User: Here are a 91-residue minibinder and its target, acylphosphatase from Aminomonas paucivorans.

Starting design: GQSVRVNLTPDGDRVRLTIDVSDDERGRAIVWIPLAELNSRAARRAALRRGRRALFELLREFGLDSERWRRRGELIMDDAALTLEEIAARQ

Target: MDRKRPEPQLLCRRFLVEGRVQGVGFRRAGAEMARGLGLDGWIRNRGDRVEVLVQGAPEAVGAFARWLAQGPPWARVGCVKTWEEHPVPSGFCILPSVEEEDG

Structure prediction before any mutation:
Amino acid sequence: MDRKRPEPQLLCRRFLVEGRVQGVGFRRAGAEMARGLGLDGWIRNRGDRVEVLVQGAPEAVGAFARWLAQGPPWARVGCVKTWEEHPVPSGFCILPSVEEEDG
Amino acid sequence: GQSVRVNLTPDGDRVRLTIDVSDDERGRAIVWIPLAELNSRAARRAALRRGRRALFELLREFGLDSERWRRRGELIMDDAALTLEEIAARQ
């Protein structure tokens, strides 16, 4: 039995998702997807976009990113912007909506 | 180092416009244009506007907002527009 593996390399990435992405169940579906993949982070509305941060194994982050290309059934994802972020605490939650900053 | 690349590739029933900004903080943006919308000049222009917005937002976020980088970004988006027209013409 392998009691100790090398520490997995965790990725932490933020995404901003544009398109028909609000009012279509995106945050709930995203949280369900992230939790099913074992990812930490959060999801929220930011202005007219969906903002999400996920942290976990590279394969799980990749699978989440691929899911974002489609979103839930009624979503129409037009654009996704993503970049690396610093690590966050474990757990996944839906955060309150925020406004776009200054433009 | 620092780089900016834009690629257009098929992606099922869509074309994917991918923008990569290589920096200490690796950034990416992806814009999808449905094949069903490629014949529309308005749809192509809208997709290019989204791509241009995303490109310059990434450049700003990574501190690459000099005139040199702005000019390079403009040239890259001009080239992407020509490529998108070529793809549309083949549909």

How does the binder sit?

Model: Its third strand pairs with a target strand, with backbone hydrogen bonds from binder Arg28, Ile30 and Trp32 to target Thr82, Val80 and Gly78, respectively. The tryptophan also rests against target Ala69, Val77, Cys79 and Val80, while binder Arg14 bonds to the backbone of target Ala69.

On the binder's first helix, Leu58 and Phe62 lie against target Lys81 and Trp83. Salt bridges link binder Arg26 to target Glu84, binder Arg53 to target Glu18, and binder Glu57 to target Arg49 and Lys81. All structures and binding changes here come from a model's prediction and scoring of each interface, not from measurement.

User: What does A29S do in the binder?

Model: It is predicted to weaken binding. Binder Ala29, on the pairing strand, sits against target Lys81, whereas serine only grazes target Val80 and Lys81. Binder Glu57 also loses its salt bridge to that lysine, although binder Arg50 gains a hydrogen bond to the backbone of target Gly78. A hydroxyl may be a poor match for the lysine's hydrocarbon stem.

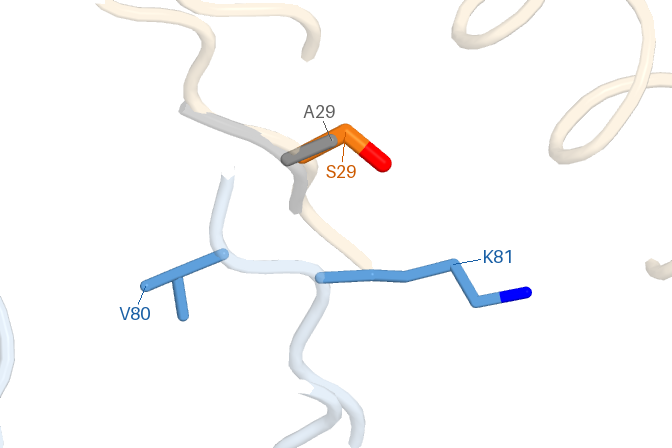
A29S beside target Val80 and Lys81, with the old side chain gray, the new one orange and target residues blue. Only one of the repeated predictions is pictured each time, with dashes for its possible hydrogen bonds; only those that persist from model to model count as bonds in the text.

User: What about G27L with W32F?

Model: Predicted binding is improved, and this design becomes the baseline. On the binder's third strand, Leu27 leans on target Trp83, which glycine hardly reaches. Binder Phe32 keeps the backbone bond to target Gly78 and the contacts with target Ala69, Val77 and Val80, trading packing against Cys79 for Gly78. Added nonpolar contact or a better-fitting ring could explain the gain, but neither replacement is tested alone.

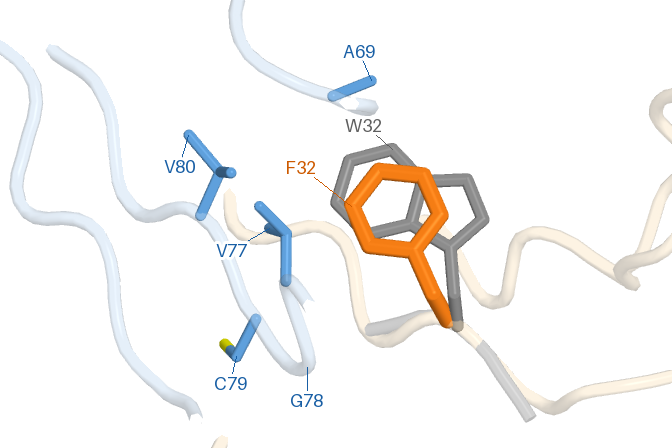
W32F among target Ala69, Val77, Gly78, Cys79 and Val80.

User: And E25D with V31A?

Model: This design is far less likely to bind, by the model. In the baseline, binder Glu25 brushes target Arg13 from a loop, and binder Val31 lies against target Cys79. The variant cannot be placed reliably, so its contacts are unknown. Losing valine, which favors strands, may loosen the pairing edge, but the shorter acid could contribute too.

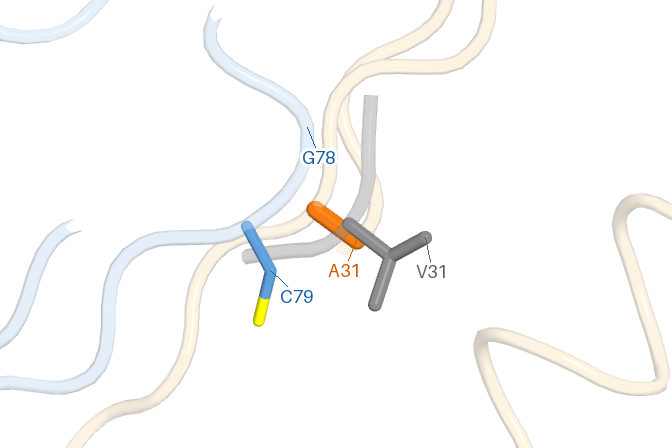
V31A near target Gly78 and Cys79.

User: How does R28Y fare?

Model: Predicted binding is essentially unchanged, and the baseline keeps Arg28. Tyrosine makes the same backbone hydrogen bond to target Thr82 and likewise nestles against it. This suggests that the position's backbone matters more than its charge.

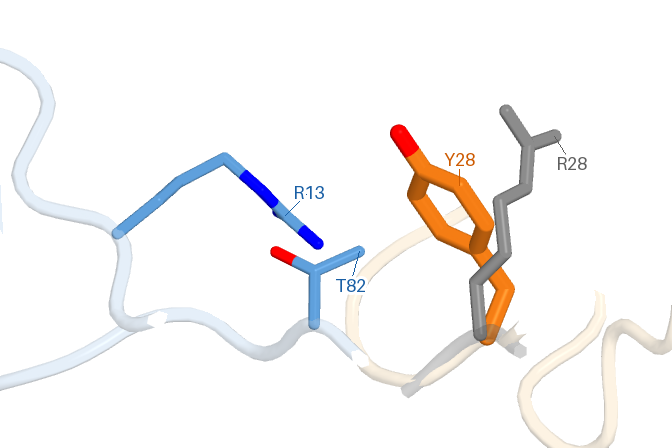
R28Y with target Arg13 and Thr82.

User: What happens with R14S and R50E together?

Model: The modelled interaction gets much weaker. On the binder's second strand, Ser14 loses arginine's hydrogen bond to the backbone of target Ala69. On its first helix, Glu50 gives up the bond to target Gly78 and settles against target Cys79, near the negative charge of target Glu18. Lost bonds and repulsion plausibly outweigh a regained salt bridge between binder Arg53 and that glutamate, though each replacement's share is unclear.

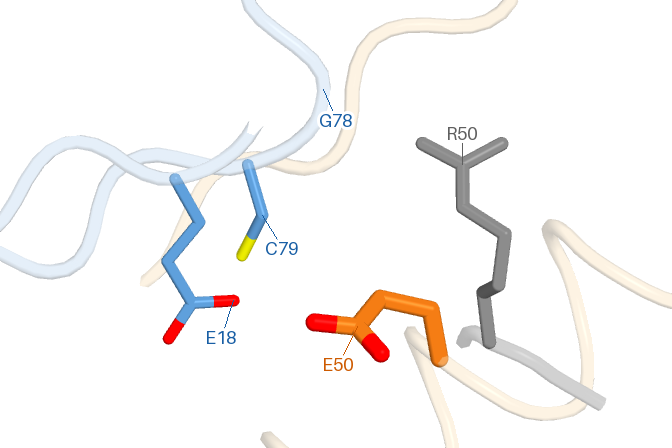
R50E near target Glu18, Gly78 and Cys79.

User: What does E57Q do?

Model: Predicted binding is reduced. In the baseline, Glu57 on the binder's first helix makes only glancing contact with target Lys81, and glutamine has no consistent target partner. Removing the negative charge may cost an attraction to the lysine that acts even without close contact.

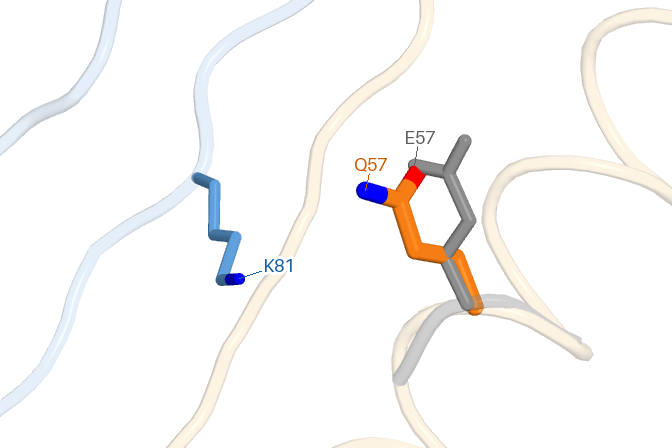
E57Q beside target Lys81.

User: How about I30A with F32R?

Model: The pair is predicted to weaken binding greatly, and no dependable bound arrangement emerges. In the baseline, binder Ile30 and Phe32 pair with the backbone of target Val80 and Gly78. Alanine favors strands less than isoleucine does, and arginine brings charge to a largely nonpolar patch, so either could undermine the pairing.

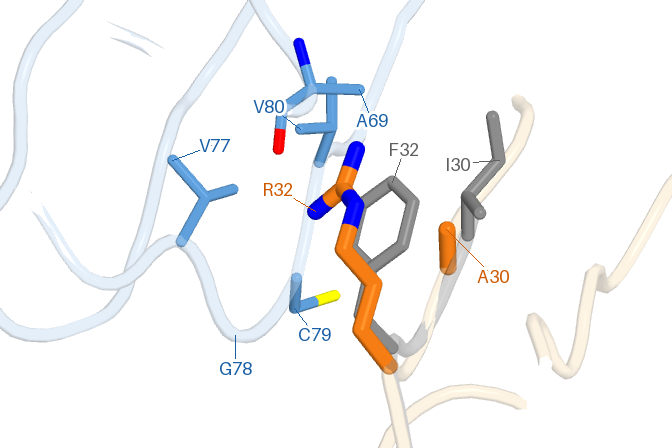
F32R and I30A laid onto the earlier design's pose, with target Ala69, Val77, Gly78, Cys79 and Val80.

User: And E57D?

Model: It is inferior to the baseline by the score. Aspartate retains the charge of binder Glu57 but loses its light contact with target Lys81. Taken with the glutamine result, this suggests that the position needs both a negative charge and enough reach.

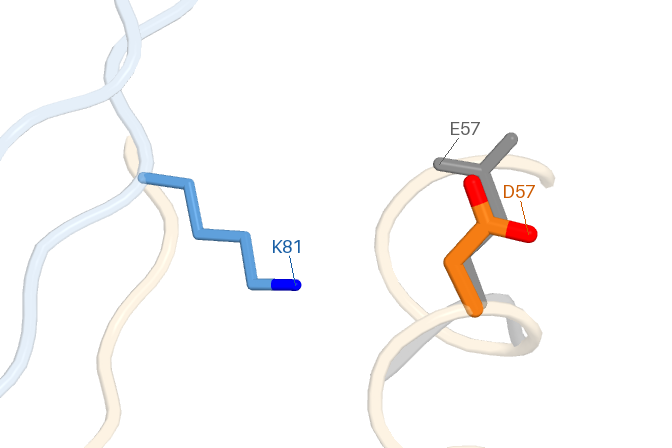
E57D with target Lys81.

User: What is the effect of A29Q?

Model: The modelled interaction gets weaker. Binder Ala29 only skims target Val80 and Lys81 in this baseline, while glutamine presses against target Cys79 and Lys81. Closer contact need not help: a larger polar group may crowd the site or give up water without gaining hydrogen bonds in return.

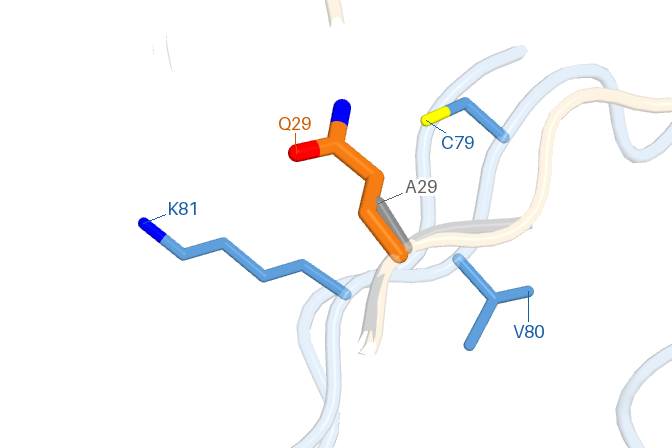
A29Q alongside target Cys79, Val80 and Lys81.

User: What about I30S with A47L?

Model: Binding becomes much less likely, by the model, which finds no convincing placement for the binder. In the baseline, binder Ile30 pairs with target Val80, while Ala47 on the binder's first helix has no lasting target contact. Serine may destabilize the pairing strand, but an effect of leucine on the fold cannot be excluded.

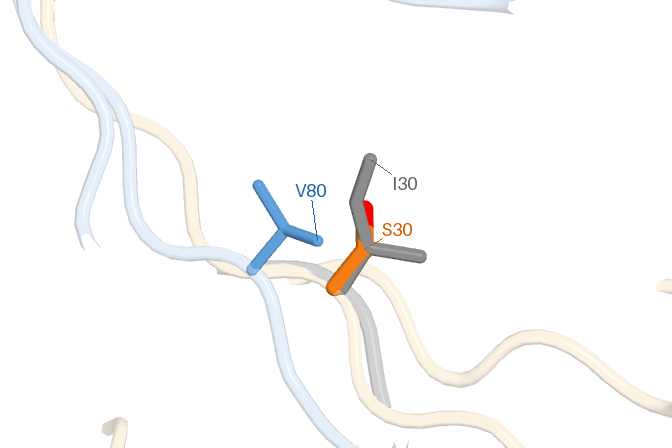
I30S next to target Val80.

User: How do V31Q and F32W do together?

Model: They are predicted to weaken binding. Binder Gln31 only brushes target Gly78 and Cys79, where valine sits firmly against the cysteine. Binder Trp32 keeps phenylalanine's contacts and adds target Cys79. Elsewhere, binder Arg14 bonds to the backbone of target Val77, and binder Phe62 meets target Trp83. The lost valine packing may outweigh these additions, or the larger ring may fit less well.

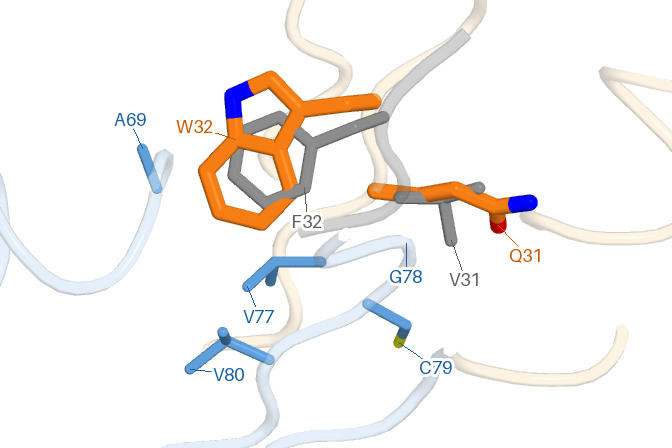
F32W and V31Q with target Ala69, Val77, Gly78, Cys79 and Val80.

User: And F32N?

Model: Predicted binding is sharply reduced. Binder Asn32 stays paired with target Gly78 and adds hydrogen bonds to the backbones of target Ala69 and Val77. However, the ring's packing against target Ala69, Val77 and Val80 disappears, as does binder Arg14's bond to that alanine. Polar bonds appear to be a poor substitute for covering this nonpolar patch.

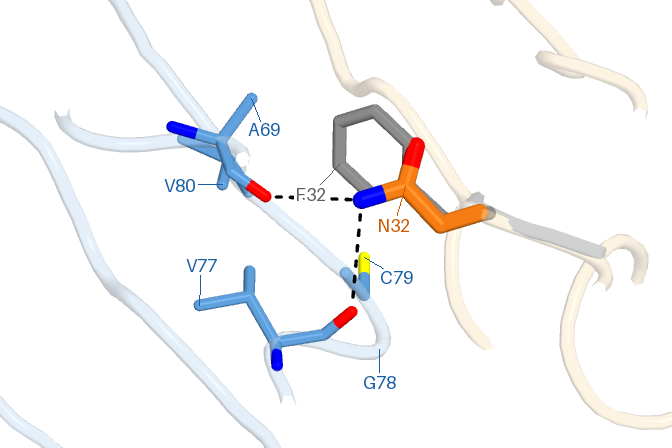
F32N amid target Ala69, Val77, Gly78, Cys79 and Val80.

User: What comes of R14K with R50H?

Model: This design is far inferior by the score. Binder Lys14 preserves the hydrogen bond to target Ala69. Binder His50 loses the bond to target Gly78, instead bonding to target Glu18 and touching Cys79. Both designs that replace Arg50 lose its backbone partner, which hints that this bond matters, but both also replace Arg14.

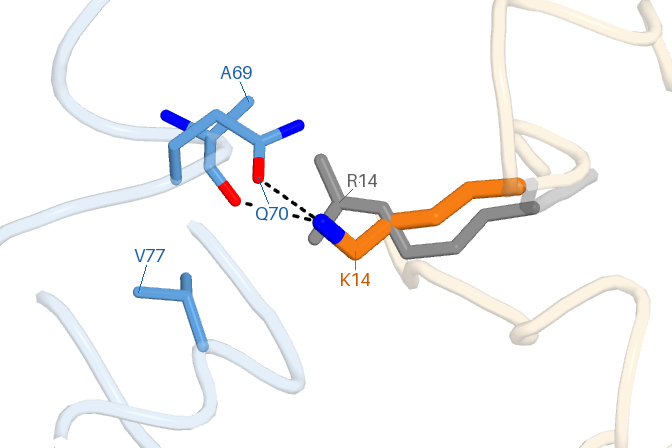
R14K near target Ala69, Gln70 and Val77.

User: What does R26L do?

Model: It makes binding less likely, by the model. In the binder's loop, leucine keeps both the backbone hydrogen bond and the packing that Arg26 makes with target Glu84. These contacts do not explain the decline, though losing a positive charge beside the glutamate might.

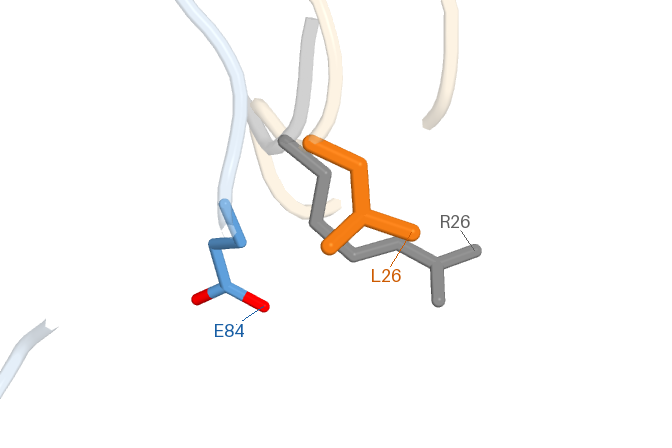
R26L beside target Glu84.

User: And R26M?

Model: The modelled interaction gets much weaker. Binder Met26 keeps the backbone bond to target Glu84 and adds one from its backbone to target Arg13, but no longer lies against the glutamate. Binder Ala54 and Phe62 gain contact with target Lys81 and Trp83. Lost charge is again a possible cause, and the lost packing may be why methionine fares worse than leucine.

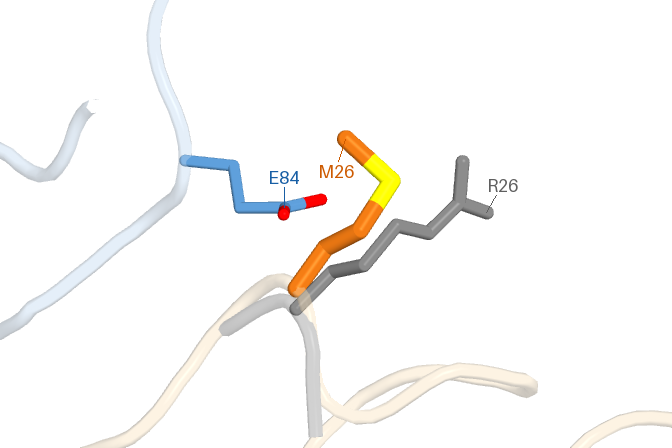
R26M with target Glu84.

User: How does T18V fare?

Model: It is predicted to strengthen binding and joins G27L and W32F in the baseline. Neither threonine nor valine at this position on the binder's second strand makes sustained contact with the target, but binder Phe62 now rests on target Trp83. Swapping a hydroxyl for a methyl may settle the binder's own fold, an indirect effect that the contacts cannot establish.

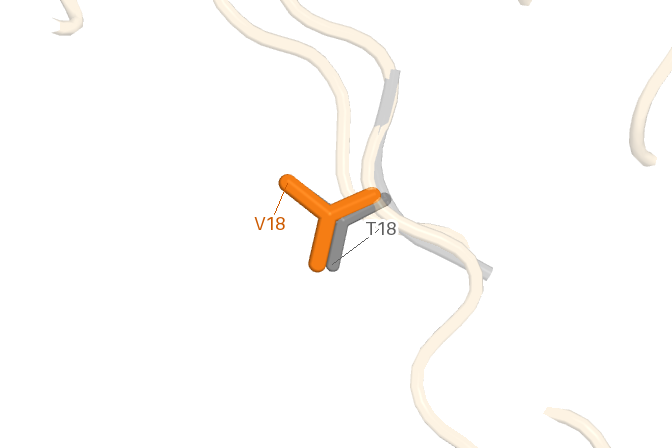
T18V, with no target residue close enough to be drawn.

User: What about A29V with R72E?

Model: Predicted binding is greatly reduced. Binder Val29 only grazes target Cys79, Val80 and Lys81, much as alanine grazes the latter two, and position 72 on the binder's second helix has no stable target contact either way. Elsewhere, binder Phe32 loses target Val80, and binder Arg50 loses its bond to target Gly78. Meanwhile binder Arg26 gains a salt bridge to target Glu84 and a hydrogen bond to target Arg13, and binder Leu27 regains target Trp83. Valine's bulk may shift the strand, or the charge reversal may disturb the fold.

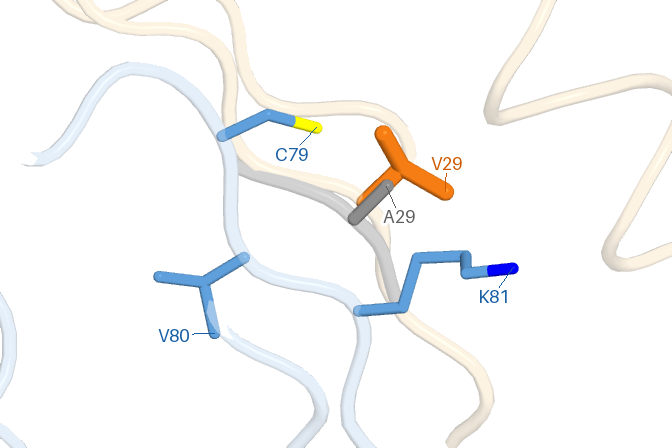
A29V near target Cys79, Val80 and Lys81.

User: What happens with I30L?

Model: The design is much less likely to bind, by the model. Binder Leu30 retains the backbone bond to target Val80, while target Trp83 gains contact with binder Leu27 and loses binder Phe62. These shifts hardly explain so large a drop. Isoleucine branches next to the backbone, unlike leucine, alanine or serine, and that shape may hold the strand in position.

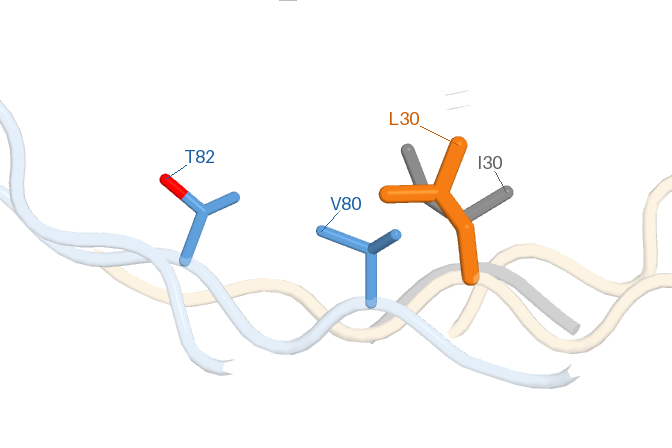
I30L with target Val80 and Thr82.

User: And R28P?

Model: It is predicted to weaken binding severely, leaving no trustworthy picture of the complex. Binder Arg28 rests against target Thr82 and pairs with its backbone. Proline lacks the backbone amide hydrogen and bends strands, so it probably disrupts the pairing that both arginine and tyrosine support.

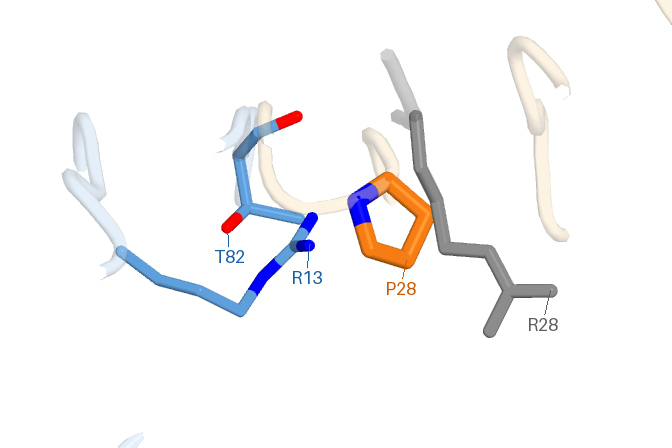
R28P laid onto the earlier design's pose, beside target Arg13 and Thr82.

User: Which design comes out best overall?

Model: The one carrying G27L, W32F and T18V. Its predicted binding is greatly improved over the start, and its interface is modelled with confidence.

Final design: GQSVRVNLTPDGDRVRLVIDVSDDERLRAIVFIPLAELNSRAARRAALRRGRRALFELLREFGLDSERWRRRGELIMDDAALTLEEIAARQ

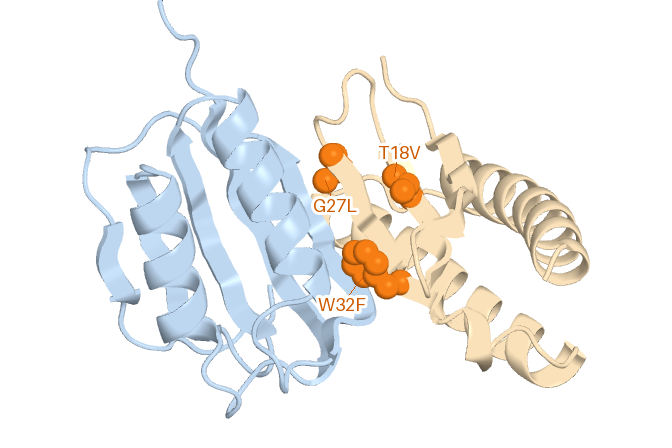
The whole final complex, with the target pale blue, the binder pale orange and side chains that differ from the start as orange spheres.

User: What does this target want from a binder?

Model: The predictions favor an intact pairing edge, with binder positions 26, 28, 30 and 32 bonded to the backbones of target Glu84, Thr82, Val80 and Gly78. Along the binder, they favor positively charged Arg26, small Ala29, branched Ile30 and, less certainly, Val31. Position 28 accepts arginine or tyrosine. Position 32 does best with an aromatic ring over target Ala69, Val77 and Val80, supplied in the best design by phenylalanine, which arrives together with Leu27.

Around that edge, the favored binder keeps Arg14 and Arg50 bonded to the target backbone, although their roles are not separated. Binder Glu57 and Leu58 offer charge and nonpolar contact to target Lys81, binder Phe62 covers target Trp83, and nonpolar Val18 seems to help from within the binder.

The predictions disfavor proline at binder position 28, polar or larger residues at 29, even leucine at 30, a polar replacement for the ring at 32, neutral residues at 26 or 57, and a shorter acid at 57.